# Editing a helical minibinder against a DUF5666 protein

A phenylalanine presents its ring from a strand of the target, a DUF5666 domain-containing protein from Flavobacteriaceae. The site around it combines strand glutamates with loops rich in glycine and tyrosine.

Target sequence, possibly one domain of the protein: MKSFSTFAAGIILLFSLACASSSQEEINEYSGTIESVGMTSYQYGTHTLEVGEAFYALKSDTVDLGNFVGKTVTIKATKVPGYPIDGGPIYLNVISIKD

Starting binder, 86 residues: SLYAYFKKKFRIRFKMFMAWVQHKYKVSFKKEKKEEFLEKIRKKFLKENPDIEKLSKEEILQKIDEFFNKLEDSEDFKKFFAENAQ

The predicted pose of the binder on its target:
């Protein structure tokens, strides 16, 4: 009767995964050109990611976005909860950049 | 063109400004009223900066950001807010 112990271990792992999943934010990839934004948008990001005529608002605690102004990059980012505000862009927290 | 560049960057700032104001004050504005206001302030910006075609892209961005930094406290915005906030 080998499989009984295997079922118990699997159940414990599922609990662990569920807990970890509930505490993690979804990371997605976005591509575009980074541009700077003035102080008037301070609480809605410091930069934008321009994709044709559309754009995303950007902030980052881990990447100095100013070093990438004018560059077309791919970012890994999470969505900031509570956004977009009516008529505003999707707001992204940049985790890393691949330029 | 330099004017196309200006229009794109001005609209980006406007969308971010309006979203930020709606968030800060917990209000909303109708889309049509926001577009009317955009047209009004863009014309005001061009009147205040008649030599925009002689500026670099960097100078244009600086002028746009200076304009939006003052916009929340301007009489134009205060009137817009009073008439249109929901």

Every structure here is modeled, and every verdict on binding is a prediction drawn from those models rather than a measurement.

At the start, binder helix 1 does most of the work. Its K8 and K9 form salt bridges with target E50, while I12, K15 and M16 gather around that phenylalanine, F55. Farther along, binder A19 and H23 meet target I85. From helix 3, D65 rests against target G38.

## 1. R13->K and W20->K

R13->K with W20->K is predicted to be tolerated, without a gain. Binder R13 only grazes target V37, whereas K13 lies against it and hydrogen-bonds to its backbone. W20 has no stable partner, while K20 reaches target Y42 and Q43. The added contacts bring no evident benefit, so the starting design remains the current lead.

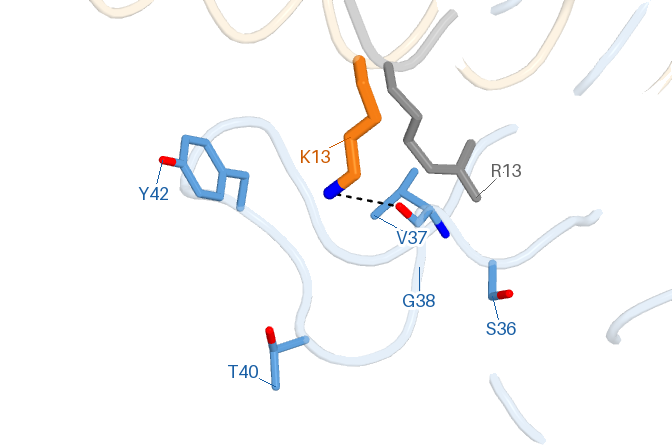
R13->K near target V37 and Y42, with the old side chain gray, the new one orange and target residues blue. Each close-up shows one of several predicted models, with close polar atoms joined by dashes; the discussion ignores those that don't recur across predictions.

## 2. K9->R and R13->H

With K9->R and R13->H, the design is predicted to bind more tightly. R9 keeps the salt bridge to target E50 and also touches E35, placing its broad guanidinium group in an acidic patch. H13 hydrogen-bonds to the backbone of target V37 and fits its ring against V37 and Y42. Either edit could be responsible, and both are carried forward.

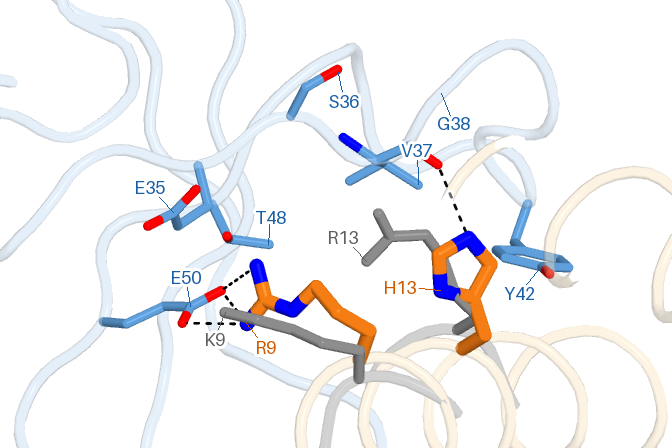
K9->R and R13->H with target E35, V37, Y42 and E50.

## 3. I12->F and N69->Q

The pair I12->F and N69->Q is predicted to be damaging. Binder I12 sits against target E50 and F55, and the larger ring spreads to E53 and A54 as well. On helix 3, Q69 still touches target T40 but loses the hydrogen bond N69 makes to it. This design cannot separate the two effects, and neither edit is kept.

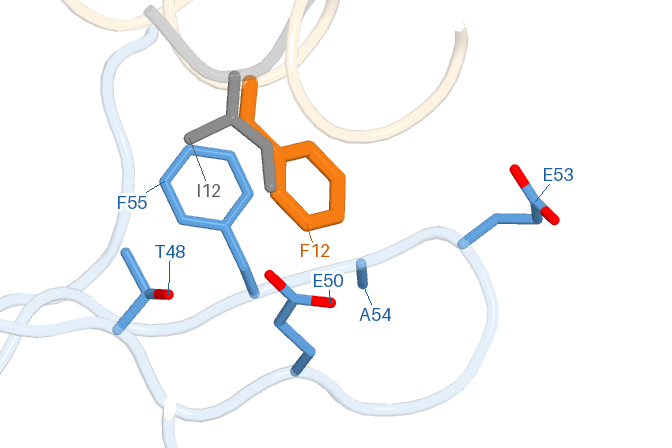
I12->F beside target E50, E53, A54 and F55.

## 4. D65->N

D65->N is predicted to be advantageous. The aspartate lies against target M39 and T40, hydrogen-bonding to T40, while the asparagine rests on G38 and bonds to the V37 backbone. Binder H13 gains a hydrogen bond to target Y42, and binder N69 bonds to the backbone of target M39 and S41. An amide can donate to a backbone carbonyl where a carboxylate cannot, which may help seat helix 3. The edit joins the current lead.

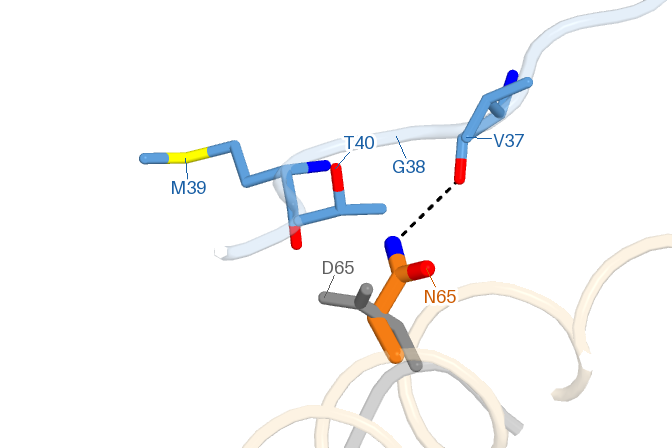
D65->N along target V37, G38, M39 and T40.

## 5. I12->E and M16->F

Combining I12->E with M16->F is predicted to be severely damaging. In the current lead, I12 touches target E50 and F55, and M16 nestles among target Y42, Y44 and F55. The variant cannot be placed reliably, so its contacts are unknown. Charge repulsion from target E50 and crowding by a rigid ring are both plausible causes. Both edits are dropped.

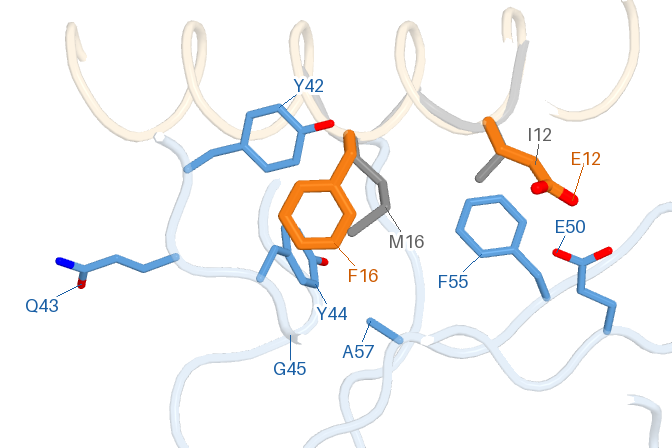
I12->E and M16->F laid onto the earlier design's pose, near target Y42, Y44, E50 and F55.

## 6. I12->F

Carrying I12->F alone, the design is predicted to bind much more weakly. F12 meets the same target residues as isoleucine, E50 and F55, and binder M16 even gains target P89. The contacts do not explain the loss, though the ring may be the wrong shape for this space. Here the cost clearly belongs to position 12, and isoleucine stays.

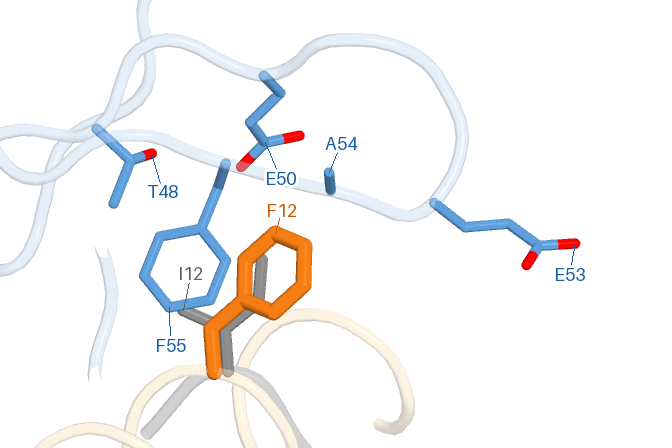
I12->F with target T48, E50 and F55.

## 7. A19->Y

A19->Y is predicted to weaken binding sharply. Alanine touches only target I85, whereas tyrosine reaches Y44 and the whole loop from I85 to P89. Meanwhile, binder Q22 and N69 lose their hydrogen bonds to the backbone of target D86 and S41, respectively, and binder L61 leaves target V37. The bulky ring probably props the binder away from its other partners. Alanine is retained.

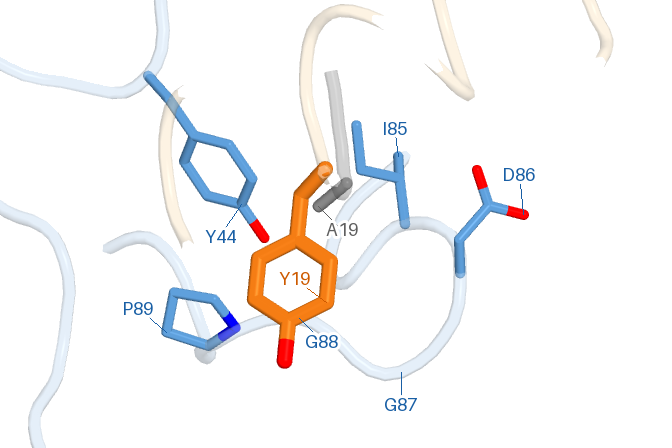
A19->Y against target Y44 and the loop from I85 to P89.

## 8. K8->Q and F17->Y

Predicted binding is essentially unchanged by K8->Q with F17->Y. Q8 replaces the salt bridge to target E50 with a hydrogen bond and gives up the bond to the G52 backbone. Y17 loses the hold that F17 has on target Y42, while binder M16 picks up target P89. The charge at position 8 looks dispensable here, but neither edit is adopted.

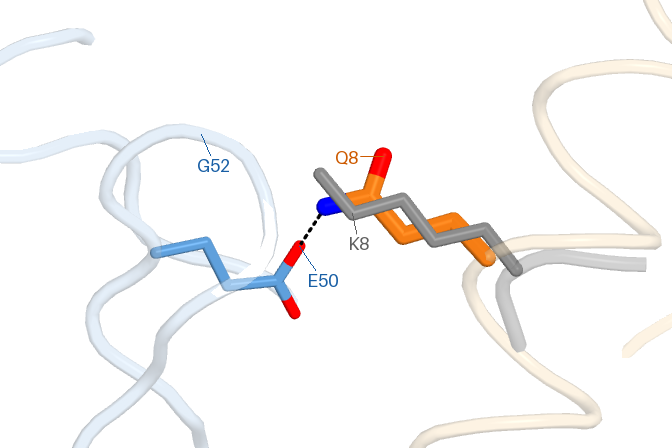
K8->Q next to target E50 and G52.

## 9. F17->L

F17->L is predicted to be tolerated. Leucine leans on target Y42 just as phenylalanine does, suggesting that this contact needs no aromatic ring. With nothing gained, the current lead keeps F17.

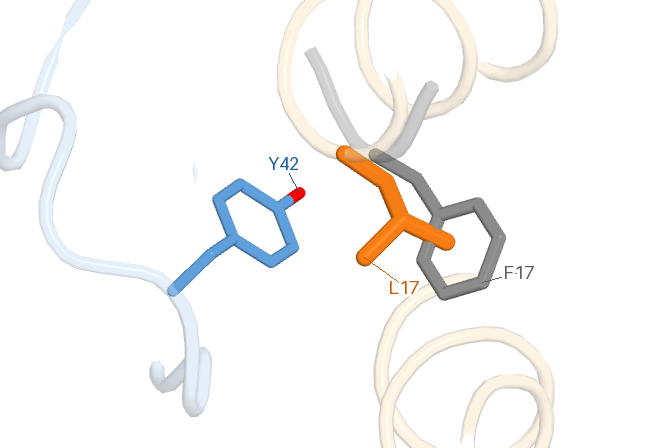
F17->L beside target Y42.

## 10. K15->I

Tighter binding is predicted for K15->I. Both side chains lie against target F55, but isoleucine offers the ring a branched, wholly nonpolar surface, probably a better match than a flexible chain ending in a charge. Binder M16 also gains target P89, and binder W20 gains target I85. The edit is carried forward.

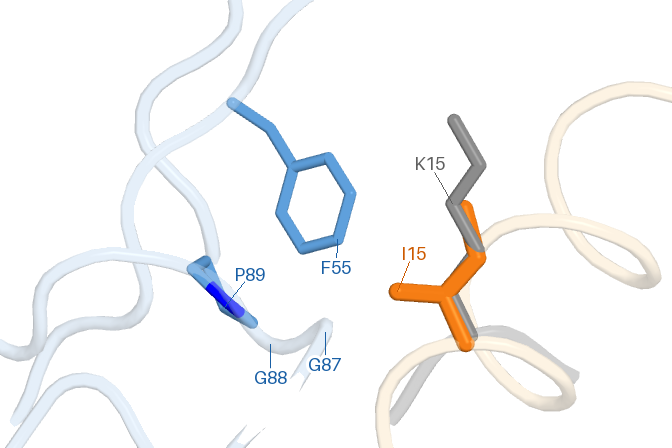
K15->I near target F55, G87, G88 and P89.

## 11. F6->M

F6->M is predicted to be neutral. Neither side chain makes lasting contact with the target from this helix 1 position. Binder W20 slips off target I85 at no apparent cost, and the current lead is unchanged.

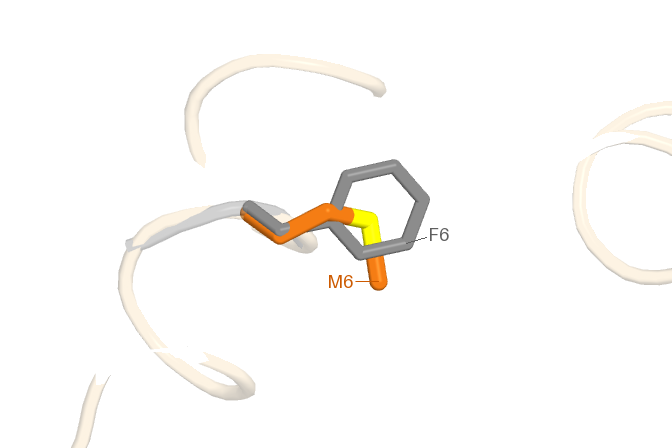
F6->M, with no target residue close enough to draw.

## 12. F6->M and L38->F

Together, F6->M and L38->F are predicted to be advantageous. Neither position engages the target before or after, and binder residue 38 lies on helix 2. The changes appear elsewhere: binder H13 and F68 settle against target Y42, and binder W20 bonds to the backbone of target S41, while binder M16 leaves target P89.

Since F6->M alone is neutral, L38->F seems to be needed, by itself or in partnership, perhaps because it adjusts how the helices fit together. Both edits enter the current lead.

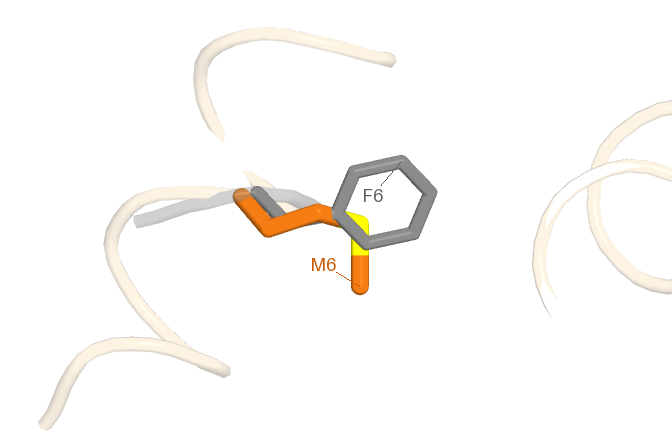
F6->M in the paired design, with no target residue near enough to show.

## 13. L61->H and N65->K

The design with L61->H and N65->K is predicted to bind more weakly. H61 keeps leucine's contacts with target S36 and V37 and adds a bond to the S36 backbone. N65 by now bonds to the backbone of target V37 and M39, but K65 merely brushes V37 and G38. Binder H13 and N69 lose their bonds to that backbone too, so a looser grip on the loop is a likely cause. Neither edit is kept.

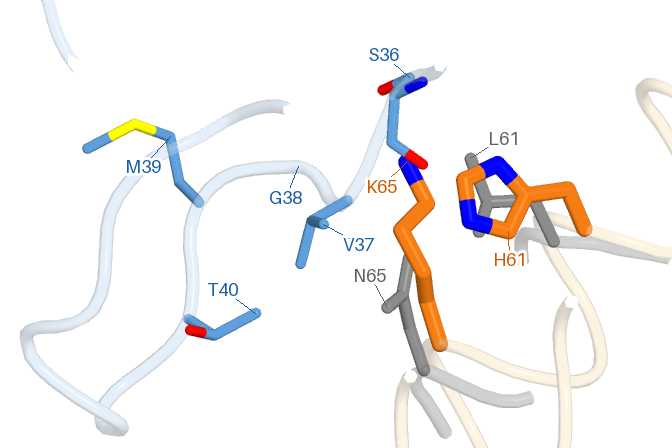
L61->H and N65->K along target S36 through T40.

## 14. R9->F and W20->S

R9->F with W20->S is predicted to be damaging. F9 still touches target E35 and E50 but cannot form the salt bridge. The short S20 keeps target Y42 while losing Q43 and the bond to the S41 backbone. Binder K8, I12 and N65 also lose their contacts with target G52, E50 and G38, respectively. Either edit could account for the loss, and both are discarded.

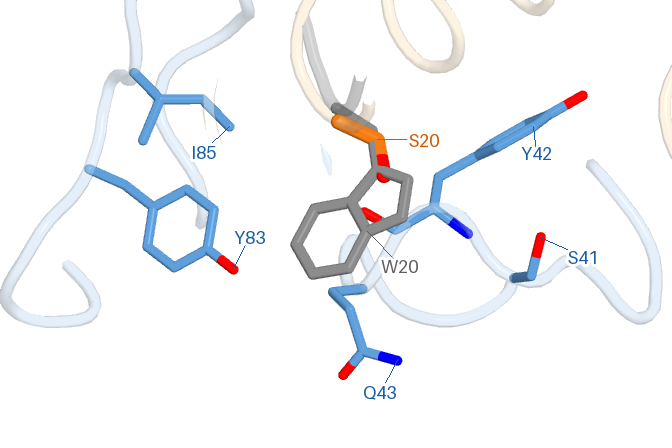
W20->S near target S41, Y42 and Q43.

## 15. R9->H and N65->W

Much weaker binding is predicted for R9->H with N65->W. H9 hardly reaches target E35 and E50, and the salt bridge disappears. W65 lies on target M39 and T40 without asparagine's backbone hydrogen bonds. Binder K8 and W20 lose their bonds to target G52 and S41 as well. Disturbing the acidic patch and the loop together may explain the size of the drop. The current lead stands.

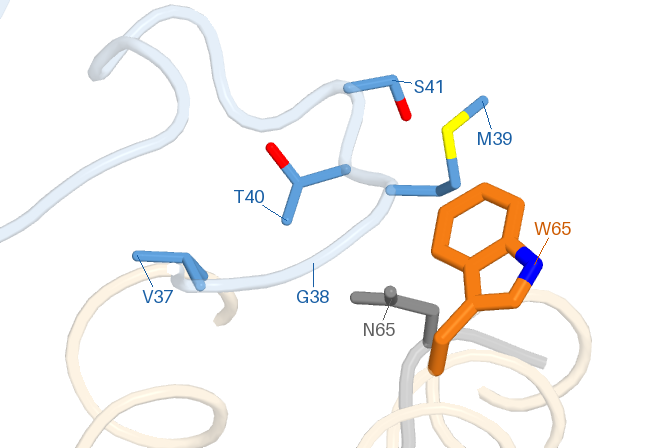
N65->W beside the target loop from V37 to S41.

## 16. L61->V and N65->Y

L61->V with N65->Y is predicted to be tolerated. Valine preserves the contacts with target S36 and V37. Y65 gives up the backbone hydrogen bonds but covers target G38 and M39, and binder N69 gains target T40 and a bond to the S41 backbone, which binder W20 loses. A ring lying over glycine may compensate, so bulk at position 65 is not ruled out. Neither edit is adopted.

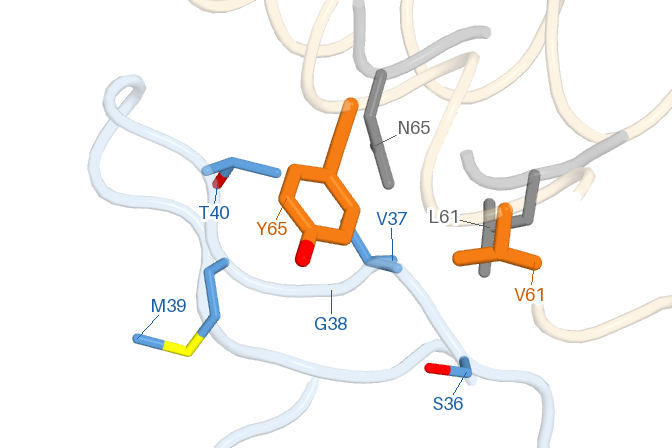
L61->V and N65->Y with target S36, V37, G38 and M39.

## 17. H13->R and N65->D

H13->R and N65->D, both returns to starting residues, are predicted to be damaging together. R13 keeps a hydrogen bond to target Y42 but loses histidine's packing and its bond to the V37 backbone. D65 touches only target M39, and binder L61 lifts off target S36 and V37. The result again suggests that holding this loop matters, and H13 and N65 stay.

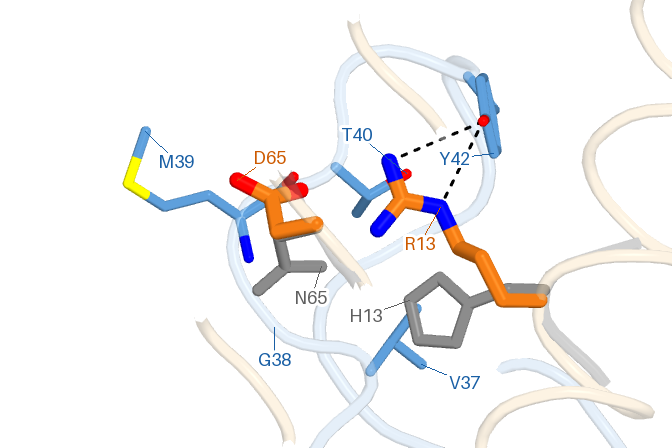
H13->R and N65->D near target V37, M39 and Y42.

## 18. N69->F

N69->F leaves predicted binding about the same. Asparagine bonds to the backbone of target M39, while phenylalanine finds no consistent partner. That bond appears expendable, perhaps because binder N65 also holds M39. The edit is not carried forward.

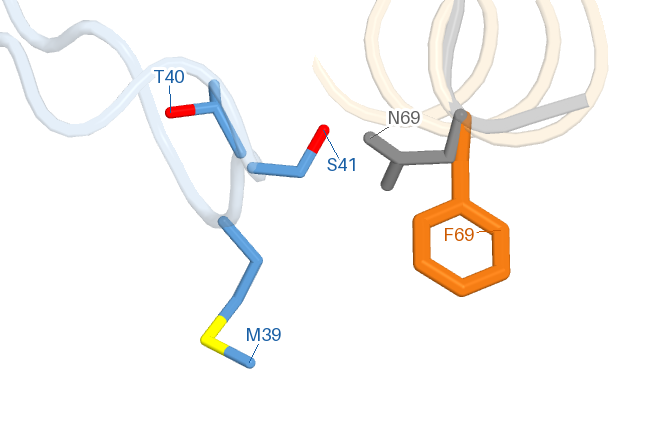
N69->F near target M39, T40 and S41.

## The final design and what the target favors

Design 12 is the best overall and is predicted to bind far more tightly than the start, with a confidently modeled interface. It carries F6->M, K9->R, R13->H, K15->I, L38->F and D65->N.

Final sequence: SLYAYMKKRFRIHFIMFMAWVQHKYKVSFKKEKKEEFFEKIRKKFLKENPDIEKLSKEEILQKINEFFNKLEDSEDFKKFFAENAQ

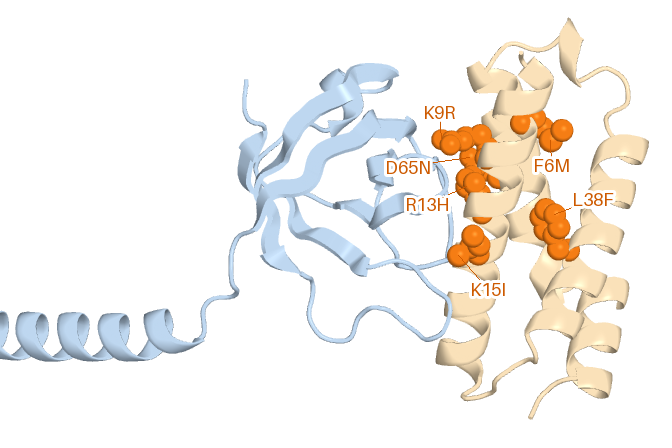
The final complex, with the target pale blue, the binder pale orange and side chains that differ from the start as orange spheres.

The predictions favor a nonpolar face on binder helix 1, with isoleucines at 12 and 15 against target F55, methionine at 16 among the target's aromatic rings, and a small residue at 19 beside target I85. They also favor arginine at binder position 9, facing target E35 and E50. Along the target loop from V37 to Y42, they favor the hydrogen-bond donors H13 and N65, supported by binder W20 and an aliphatic residue at 61. The evidence for positions 9, 13, 16, 20 and 61 comes only from paired edits.

Binder positions 8, 17 and 69 appear more forgiving, and residues outside the interface, such as the M6 and F38 pair, can help indirectly. The predictions argue against phenylalanine at 12 and tyrosine at 19, and against combinations that remove the salt bridge at 9 or release the target loop's backbone without compensating contacts.